# Side-chain changes in a minibinder against a phage HTH-type regulator

The target is a helix-turn-helix (HTH) type transcriptional regulator from an unclassified member of the Caudoviricetes, or possibly one domain of that protein.

Target sequence: MQMMVRKAGKGGSLVNRNRSVDERLGARLRELRKARKITLIQTAETLDISYQMVQKYEKGANRMAVSTLIDICKMLNCDPREFLDEHLMND

The site is mostly helical, a patch of aliphatic and aromatic side chains bordered by polar and charged ones. A 66-residue minibinder covers it with its first two helices.

Starting binder: ESRMLRLFRGALGTEGPDDMAQKVADGKDEVEMLEASGAQSPKDMAEMRKILEQFKARLARLLAAQ

The two are predicted to dock like this:
């Protein structure tokens, strides 16, 4: 029996309320990082991880540990509650 | 080559069209932000732009082949 991977079109009619927490955190990171003019290279250097790992965090492909989130907030010079509340609590 | 260039080249050189397109888009943003900051030497910026153009061309070939 062959597993069939179904490519469903996105539920384009639904509002953005079903993105995973990881995807929402990644989008928030990208938003705040770019607003502060911080590059992916600088982020990778500051967090001591690969450039590709930063890209994976931003698209939600990798889950952030709490320690990683704290390091990101230190880099961004922002309160963790500012980073979290807007995206996690609105669901 | 510098650590910045090695990281940039490594980040762009991978996988199929979907990941490649995102990596090229991110590379454009990186070049724009670094140019605006003035933090990198003109030589390094020219090399980054060259690397980005090479990967744009690779992406274009991948998209044409699908």
């Amino acid at each position: 029996m062959q597993m069939m991977v179904r490519k469903a079109g996105k539920g384009g009619s639904l509002v953005n309320r079903n993105r995973s927490v990881d995807e929402r955190l990644g989008a928030r990171l990208r938003e705040l990082r770019k607003a502060r003019k911080i590059t992916l290279i600088q982020t990778a250097e500051t967090l001591d991880i690969s450039y590709q790992m930063v890209q994976k965090y931003e698209k939600g492909a990798n889950r952030m540990a709490v320690s990683t989130l704290i390091d990101i907030c230190k880099m961004l010079n922002c309160d963790p509650r500012e980073f979290l509340d807007e995206h996690l609590m609105n669901d | 080559e510098s650590r910045m260039l090695r990281l940039f080249r490594g980040a762009l050189g991978t996988e199929g069209p979907d990941d490649m397109a995102q990596k090229v888009a991110d590379g454009k943003d990186e070049v724009e932000m670094l140019e605006a900051s003035g933090a990198q030497s003109p030589k390094d910026m020219a090399e980054m732009r060259k690397i980005l153009e090479q990967f744009k061309a690779r992406l274009a070939r991948l998209l044409a082949a699908q």

From binder helix 1, Met4 and Phe8 rest on target Ile41, Ala11 meets target Tyr51, and the Gly10 backbone hydrogen-bonds to target Gln52. Helix 2 crosses target Thr39, Leu40 and Ile41, where a loop runs into a helix, and forms salt bridges with target Arg30, Lys34 and Lys59.

All structures and effects on binding are computed predictions, not measurements. Each round makes one change to the template, meaning the best design so far, and only an improvement is carried forward.

## Round 1: Glu30Asp

Binder Glu30, in helix 2, lies against target Thr39, Leu40 and Tyr51 and hydrogen-bonds to the backbone of Leu40 and Ile41. For the Glu30Asp variant, the interface is predicted to bind far better, and this becomes the template.

Asp30 keeps those bonds but leaves target Tyr51, which binder Lys23 now touches. Binder Arg3 adds packing with target Glu45, and the binder's Gln22 backbone bonds to target Gln55. A carboxylate suits the exposed amides at the start of a helix, and a shorter one probably lets the binder sit closer.

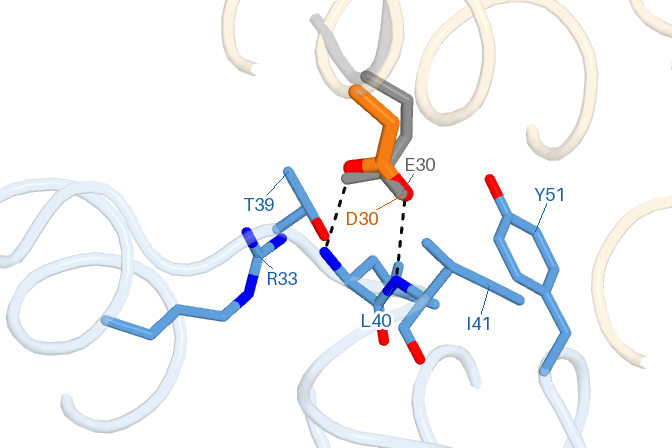
Glu30Asp, with the old side chain in gray, the new one in orange, and target Arg33, Thr39, Leu40, Ile41 and Tyr51 in blue. Dashes in these pictures mark polar contacts in a single prediction; the text goes by what most predictions agree on, which may be fewer bonds.

## Round 2: Asp30Thr

Threonine replaces binder Asp30, which holds the backbone of target Leu40 and Ile41. Introduced into the binder, Asp30Thr gives a predicted affinity that is severely compromised. No reliable binding arrangement emerges, so there are no new contacts to read. A neutral hydroxyl presumably cannot stand in for the carboxylate.

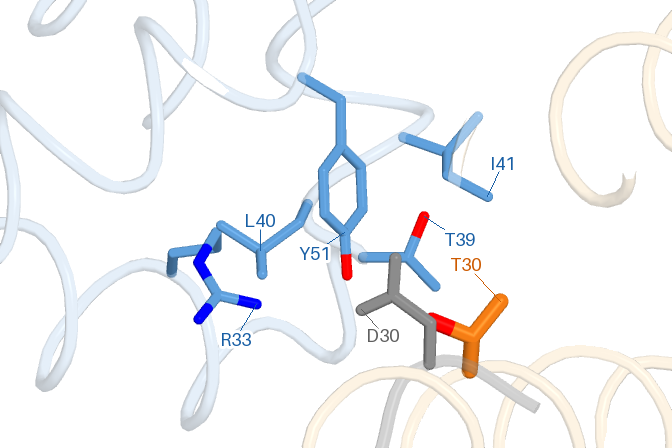
Asp30Thr beside target Arg33, Thr39, Leu40, Ile41 and Tyr51.

## Round 3: Gly13Asn

Binder Gly13, in helix 1, has no lasting contact with the target. In comparison to the template, the binder carrying Gly13Asn shows essentially no change in predicted affinity, and glycine stays. Asn13 only grazes target Gln52, while binder Leu7 loses contact with target Ile41. The position seems too peripheral to matter much.

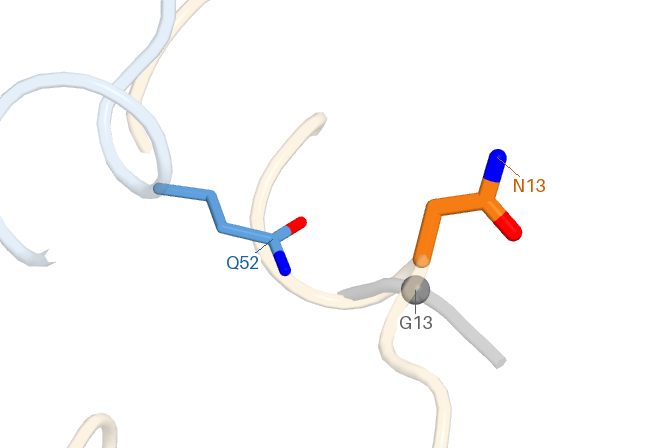
Gly13Asn with target Gln52.

## Round 4: Leu7Ile

Binder Leu7, in helix 1, rests on target Ile41 and Glu45. The Leu7Ile variant is predicted to bind better and takes over as the template.

Ile7 keeps target Glu45 and trades Ile41 for Ala44 and Tyr51, while binder Asp30 picks up packing with target Ile41. The contacts that binder Gln22 and Lys23 gained in round 1 disappear. Branching nearer the backbone may fit the surface between target Ala44 and Tyr51 more closely.

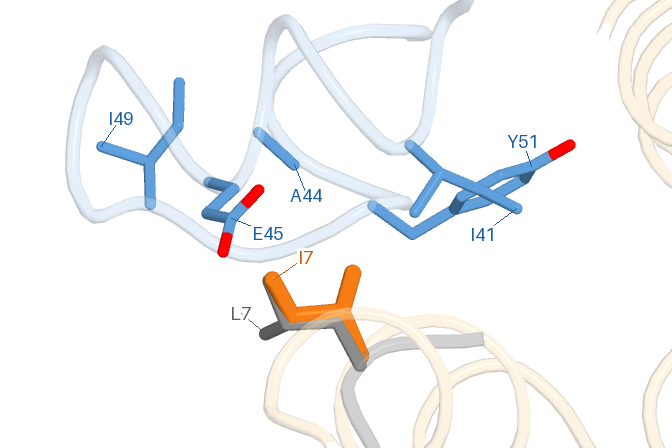
Leu7Ile among target Ile41, Ala44, Glu45, Ile49 and Tyr51.

## Round 5: Ala11Leu

Binder Ala11, in helix 1, sets its methyl group against target Tyr51. Introducing Ala11Leu lowers the predicted affinity, so alanine stays. Leu11 still meets that tyrosine, and binder Asp30 gains a hydrogen bond to it. However, the binder's Gly27 backbone loses its own bond there, and binder Ile7 leaves target Ala44. The extra bulk probably disturbs the fit around the ring.

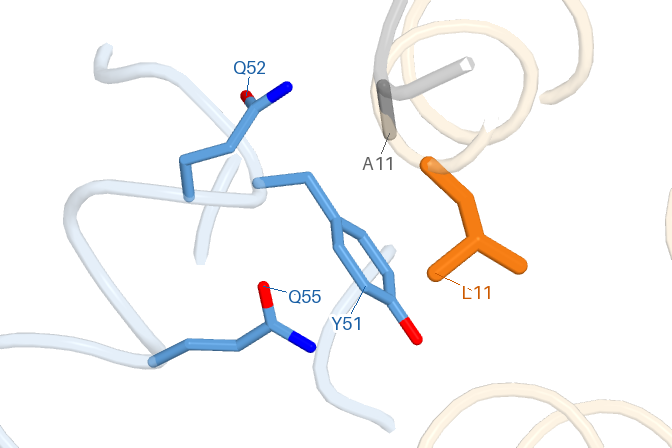
Ala11Leu beside target Tyr51, Gln52 and Gln55.

## Round 6: Leu34Ala

Binder Leu34, in helix 2, covers target Thr39. Compared with the template, the binder carrying Leu34Ala shows a large loss of predicted affinity. Ala34 hardly reaches the threonine, and the contacts of binder Ile7 with target Ala44 and binder Gly27 with target Tyr51 are lost. Leucine's bulk likely helps seat the binder as a whole.

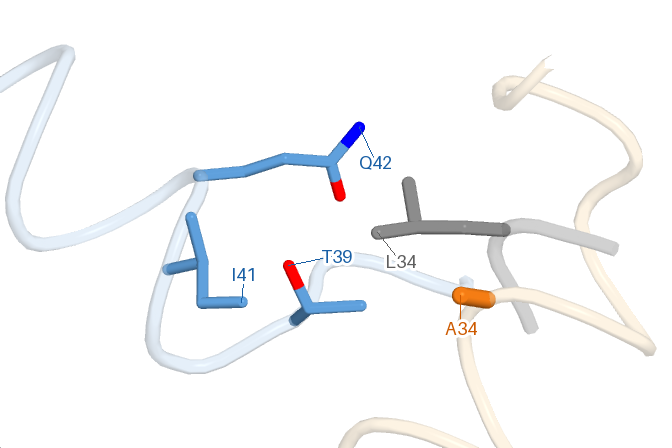
Leu34Ala with target Thr39, Ile41 and Gln42.

## Round 7: Asp30Val

Valine takes the place of binder Asp30, which lies along target Thr39, Leu40 and Ile41 and bonds to the backbone there. For the Asp30Val variant, the modelled interface binds far worse. The binder cannot be placed on the target with confidence, plausibly because valine's side chain offers the backbone amides no acceptor.

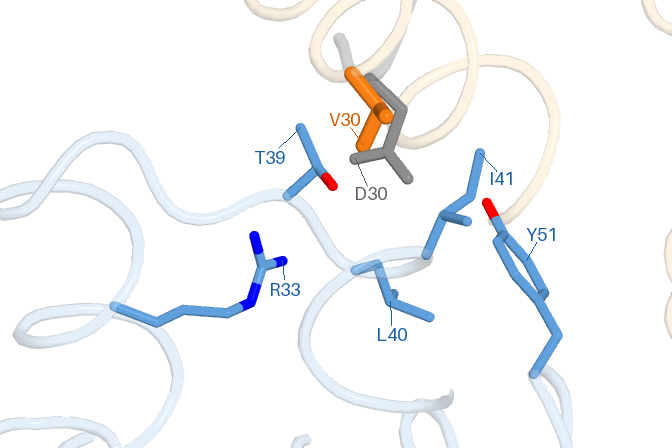
Asp30Val laid onto the template's pose, with target Arg33, Thr39, Leu40, Ile41 and Tyr51.

## Round 8: Lys23Val

Binder Lys23, in helix 2, leans on target Gln52. Introduced into the binder, Lys23Val gives an improved predicted affinity, and the change joins the template.

Val23 itself only brushes target Tyr51 and Gln55. Nearby, the binder's Gln22 backbone regains its bond to target Gln55, and binder Asp26 adds packing and a backbone hydrogen bond with target Tyr51. The benefit appears indirect: removing a long, charged side chain may let helix 2 settle against the target.

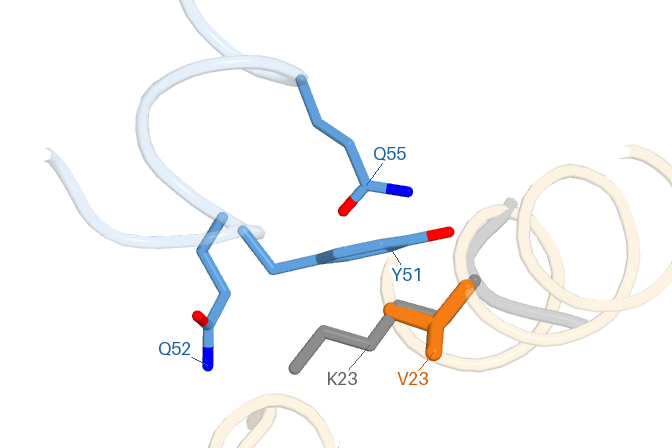
Lys23Val near target Tyr51, Gln52 and Gln55.

## Round 9: Lys43Ser

Binder Lys43 sits in helix 3 and makes no consistent target contact. Relative to the template, the binder carrying Lys43Ser shows no appreciable change in expected affinity, so lysine remains. Ser43 finds no partner either, as might be expected on a helix outside the interface.

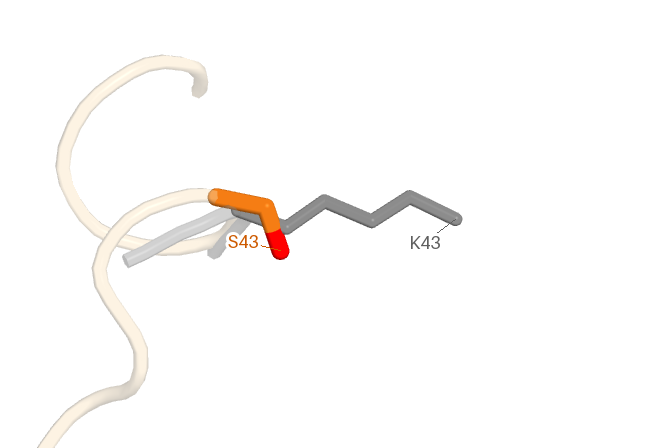
Lys43Ser, with no target residue close enough to draw.

## Round 10: Ala11Val

Valine adds two methyl groups to binder Ala11, which touches target Tyr51. For the Ala11Val variant, the interface is predicted to bind worse.

Val11 contacts target Tyr51 and Gln52, binder Ile7 reaches target Ile41, and binder Asp29 pairs with target Arg30. Yet hydrogen bonds break between binder Gly10 and target Gln52, and from binder Asp26 and Asp30 to target Tyr51. Accommodating the branch seems to cost more than the added contacts return.

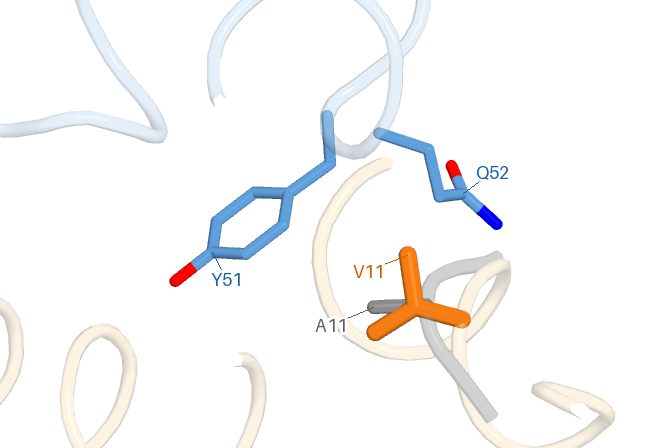
Ala11Val beside target Tyr51 and Gln52.

## Round 11: Ala11His

Histidine puts a polar ring where binder Ala11 meets target Tyr51. With Ala11His in the binder, computed affinity falls sharply. His11 loses that packing and only skims target Gln52. Binder Gly10 and Thr14 lose their bonds to that glutamine, and binder Asp26 stops packing against target Tyr51, although binder Asp29 gains a salt bridge to target Arg30. The ring is probably too large for the space.

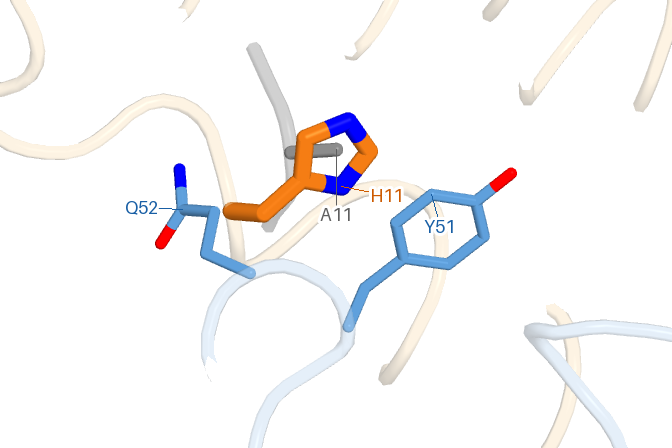
Ala11His beside target Tyr51 and Gln52.

## Round 12: Asp30Leu

In the current template, binder Asp30 hydrogen-bonds to target Tyr51 as well as the Leu40 and Ile41 backbone. Against this template, the binder carrying Asp30Leu shows a large loss of predicted affinity.

The binder shifts, leaving Leu30 on target Ile41 and Gln42 without those bonds. Helix 2 finds other packing, but binder Ile7 and Phe8 come off target Tyr51. Leucine roughly shares aspartate's shape, which suggests that the carboxylate is what fixes the alignment.

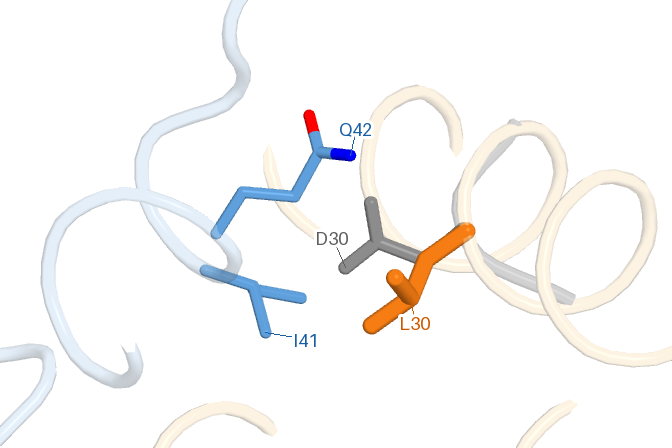
Asp30Leu with target Ile41 and Gln42, the old binder laid onto the new pose.

## Round 13: Ala11Glu

Glutamate brings length and charge to the spot where binder Ala11 rests on target Tyr51. For the Ala11Glu variant, the interface is expected to bind far worse. Glu11 touches target Tyr51 and Gln52 and bonds to the latter's backbone, but binder Gly10 and Thr14 both lose their bonds to that glutamine. Crowding is again likely, perhaps compounded by a partly buried charge.

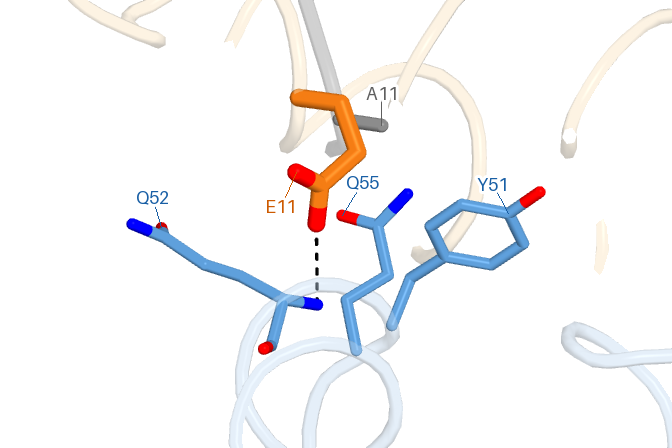
Ala11Glu with target Tyr51, Gln52 and Gln55.

## Round 14: Asp19Gly

Binder Asp19, early in helix 2, forms a salt bridge with target Lys59. Introduced into the binder, Asp19Gly leaves predicted affinity about the same, and the template keeps aspartate. The bridge disappears, while binder Thr14 gains packing with target Gln52. An ion pair at the rim probably contributes little, since water competes for both charges.

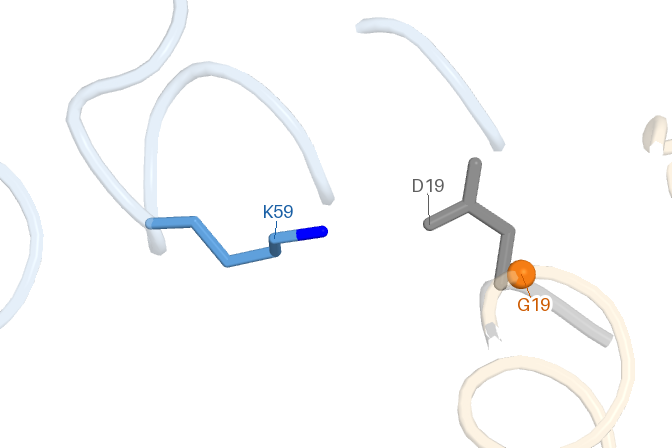
Asp19Gly with target Lys59.

## Round 15: Leu34Gly

Glycine removes the side chain that binder Leu34 lays over target Thr39. In comparison to the template, the binder carrying Leu34Gly shows a steep drop in predicted affinity. Its position on the target becomes uncertain. As with alanine, lost packing is the likely cause, and glycine may also loosen the helix.

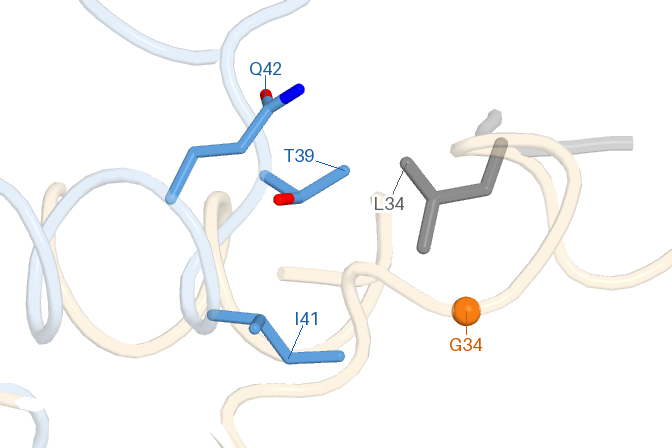
Leu34Gly laid onto the template's pose, with target Thr39, Ile41 and Gln42.

## Round 16: Met4Leu

Binder Met4, in helix 1, sits against target Ile41. For the Met4Leu variant, the modelled interface binds much as before, so methionine stays. Leu4 touches target Ile41, Gln42 and Glu45, and binder Ile7 also reaches that isoleucine. The contacts do not explain why this broader packing brings no gain.

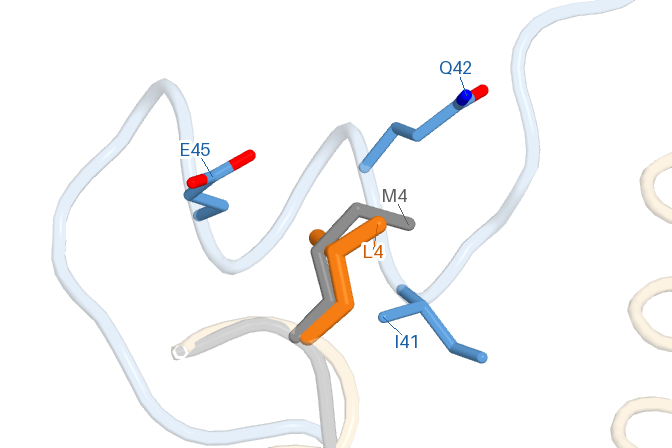
Met4Leu among target Ile41, Gln42 and Glu45.

## Round 17: Ala25Ile

Binder Ala25 belongs to helix 2 but has no regular partner on the target. Introducing Ala25Ile gives a predicted affinity that is largely conserved, and the change is not kept. Ile25 also stays clear of the target, so its added hydrophobic surface presumably goes unused.

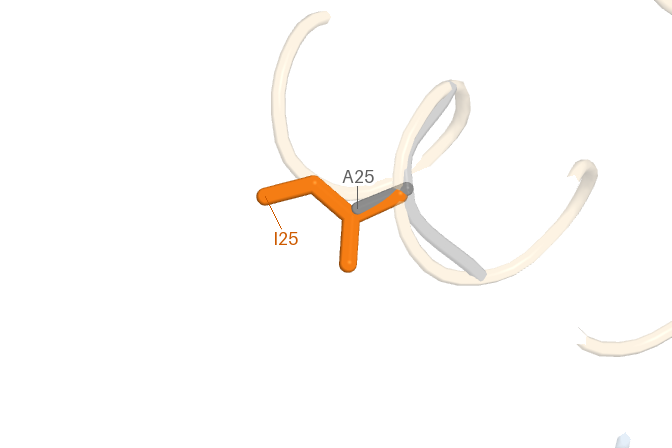
Ala25Ile, with no target residue near enough to show.

## Round 18: Asp30Ile

Isoleucine replaces binder Asp30, the hydrogen-bonding partner of target Leu40, Ile41 and Tyr51. Compared with the template, the binder carrying Asp30Ile shows a large loss of computed affinity.

As with leucine, the binder moves and its residue 30 lands on target Ile41 and Gln42. Some new packing forms, but binder Ile7 and Phe8 leave target Tyr51, and binder Gln22 loses its bond to target Gln55. Hydrophobic contact apparently cannot replace the polar anchor.

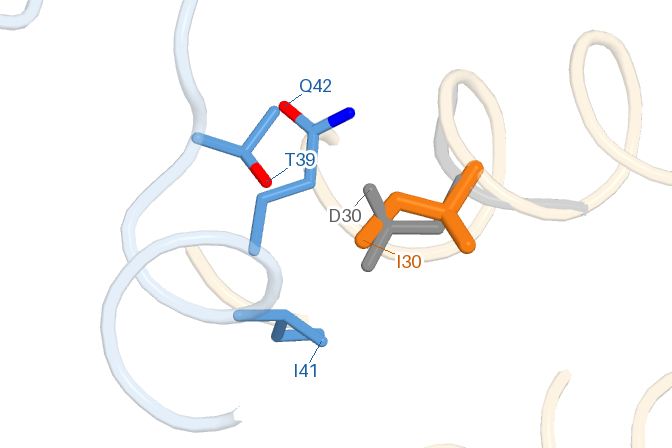
Asp30Ile with target Thr39, Ile41 and Gln42, the old binder laid onto the new pose.

## Round 19: Met33Leu

Binder Met33, in helix 2, lies against the target loop at Lys37 and Thr39. For the Met33Leu variant, the interface is predicted to bind about equally well, and the template stands. Leu33 touches the same residues, suggesting that either hydrophobic side chain covers this loop adequately.

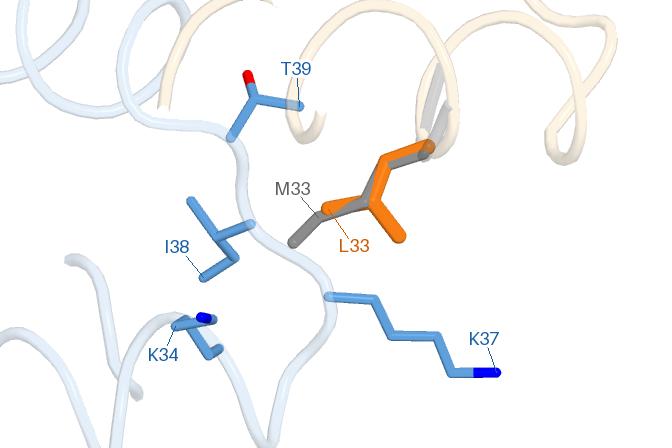
Met33Leu beside target Lys34, Lys37, Ile38 and Thr39.

## The resulting design

The best design carries Glu30Asp, Leu7Ile and Lys23Val. It is predicted to bind far better than the starting binder, and its interface is modelled with confidence.

Final binder: ESRMLRIFRGALGTEGPDDMAQVVADGKDDVEMLEASGAQSPKDMAEMRKILEQFKARLARLLAAQ

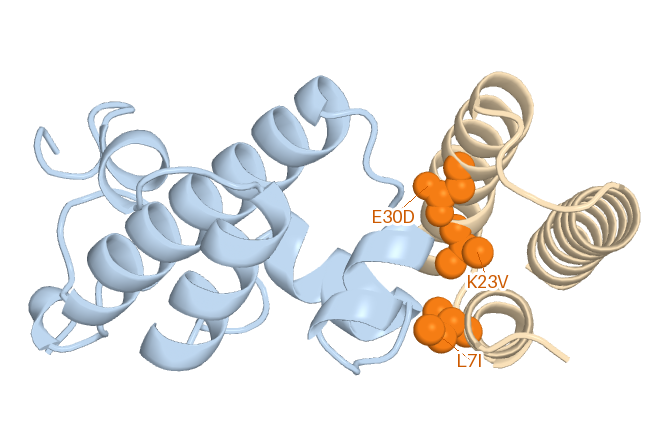
The whole complex, with the target in pale blue, the binder in pale orange, and binder Ile7, Val23 and Asp30 as orange spheres.

## What this target wants from a binder

Above all, the predictions favor a short carboxylate at binder position 30, facing the backbone of target Leu40 and Ile41. Aspartate far outranks glutamate, threonine, valine, leucine and isoleucine. One turn along, they favor leucine at position 34 to cover target Thr39, and trimming it to alanine or glycine is very costly.

Around target Tyr51 and Gln52, they favor a close fit: isoleucine over leucine at binder position 7, valine over lysine at 23, and alanine at 11. Bulk at 11 is best avoided, since every larger residue tried there breaks nearby hydrogen bonds and lowers predicted affinity, histidine and glutamate most of all. Binder Phe8 and Asp26 also pack against this tyrosine, but their importance is untested.

The predictions are indifferent to leucine or methionine at binder positions 4 and 33, to the salt bridge at 19, and to the changes tried at 13, 25 and 43. They favor preserving the aspartate anchor, its neighboring leucine and the snug fit around the tyrosine over adding contacts at the edges.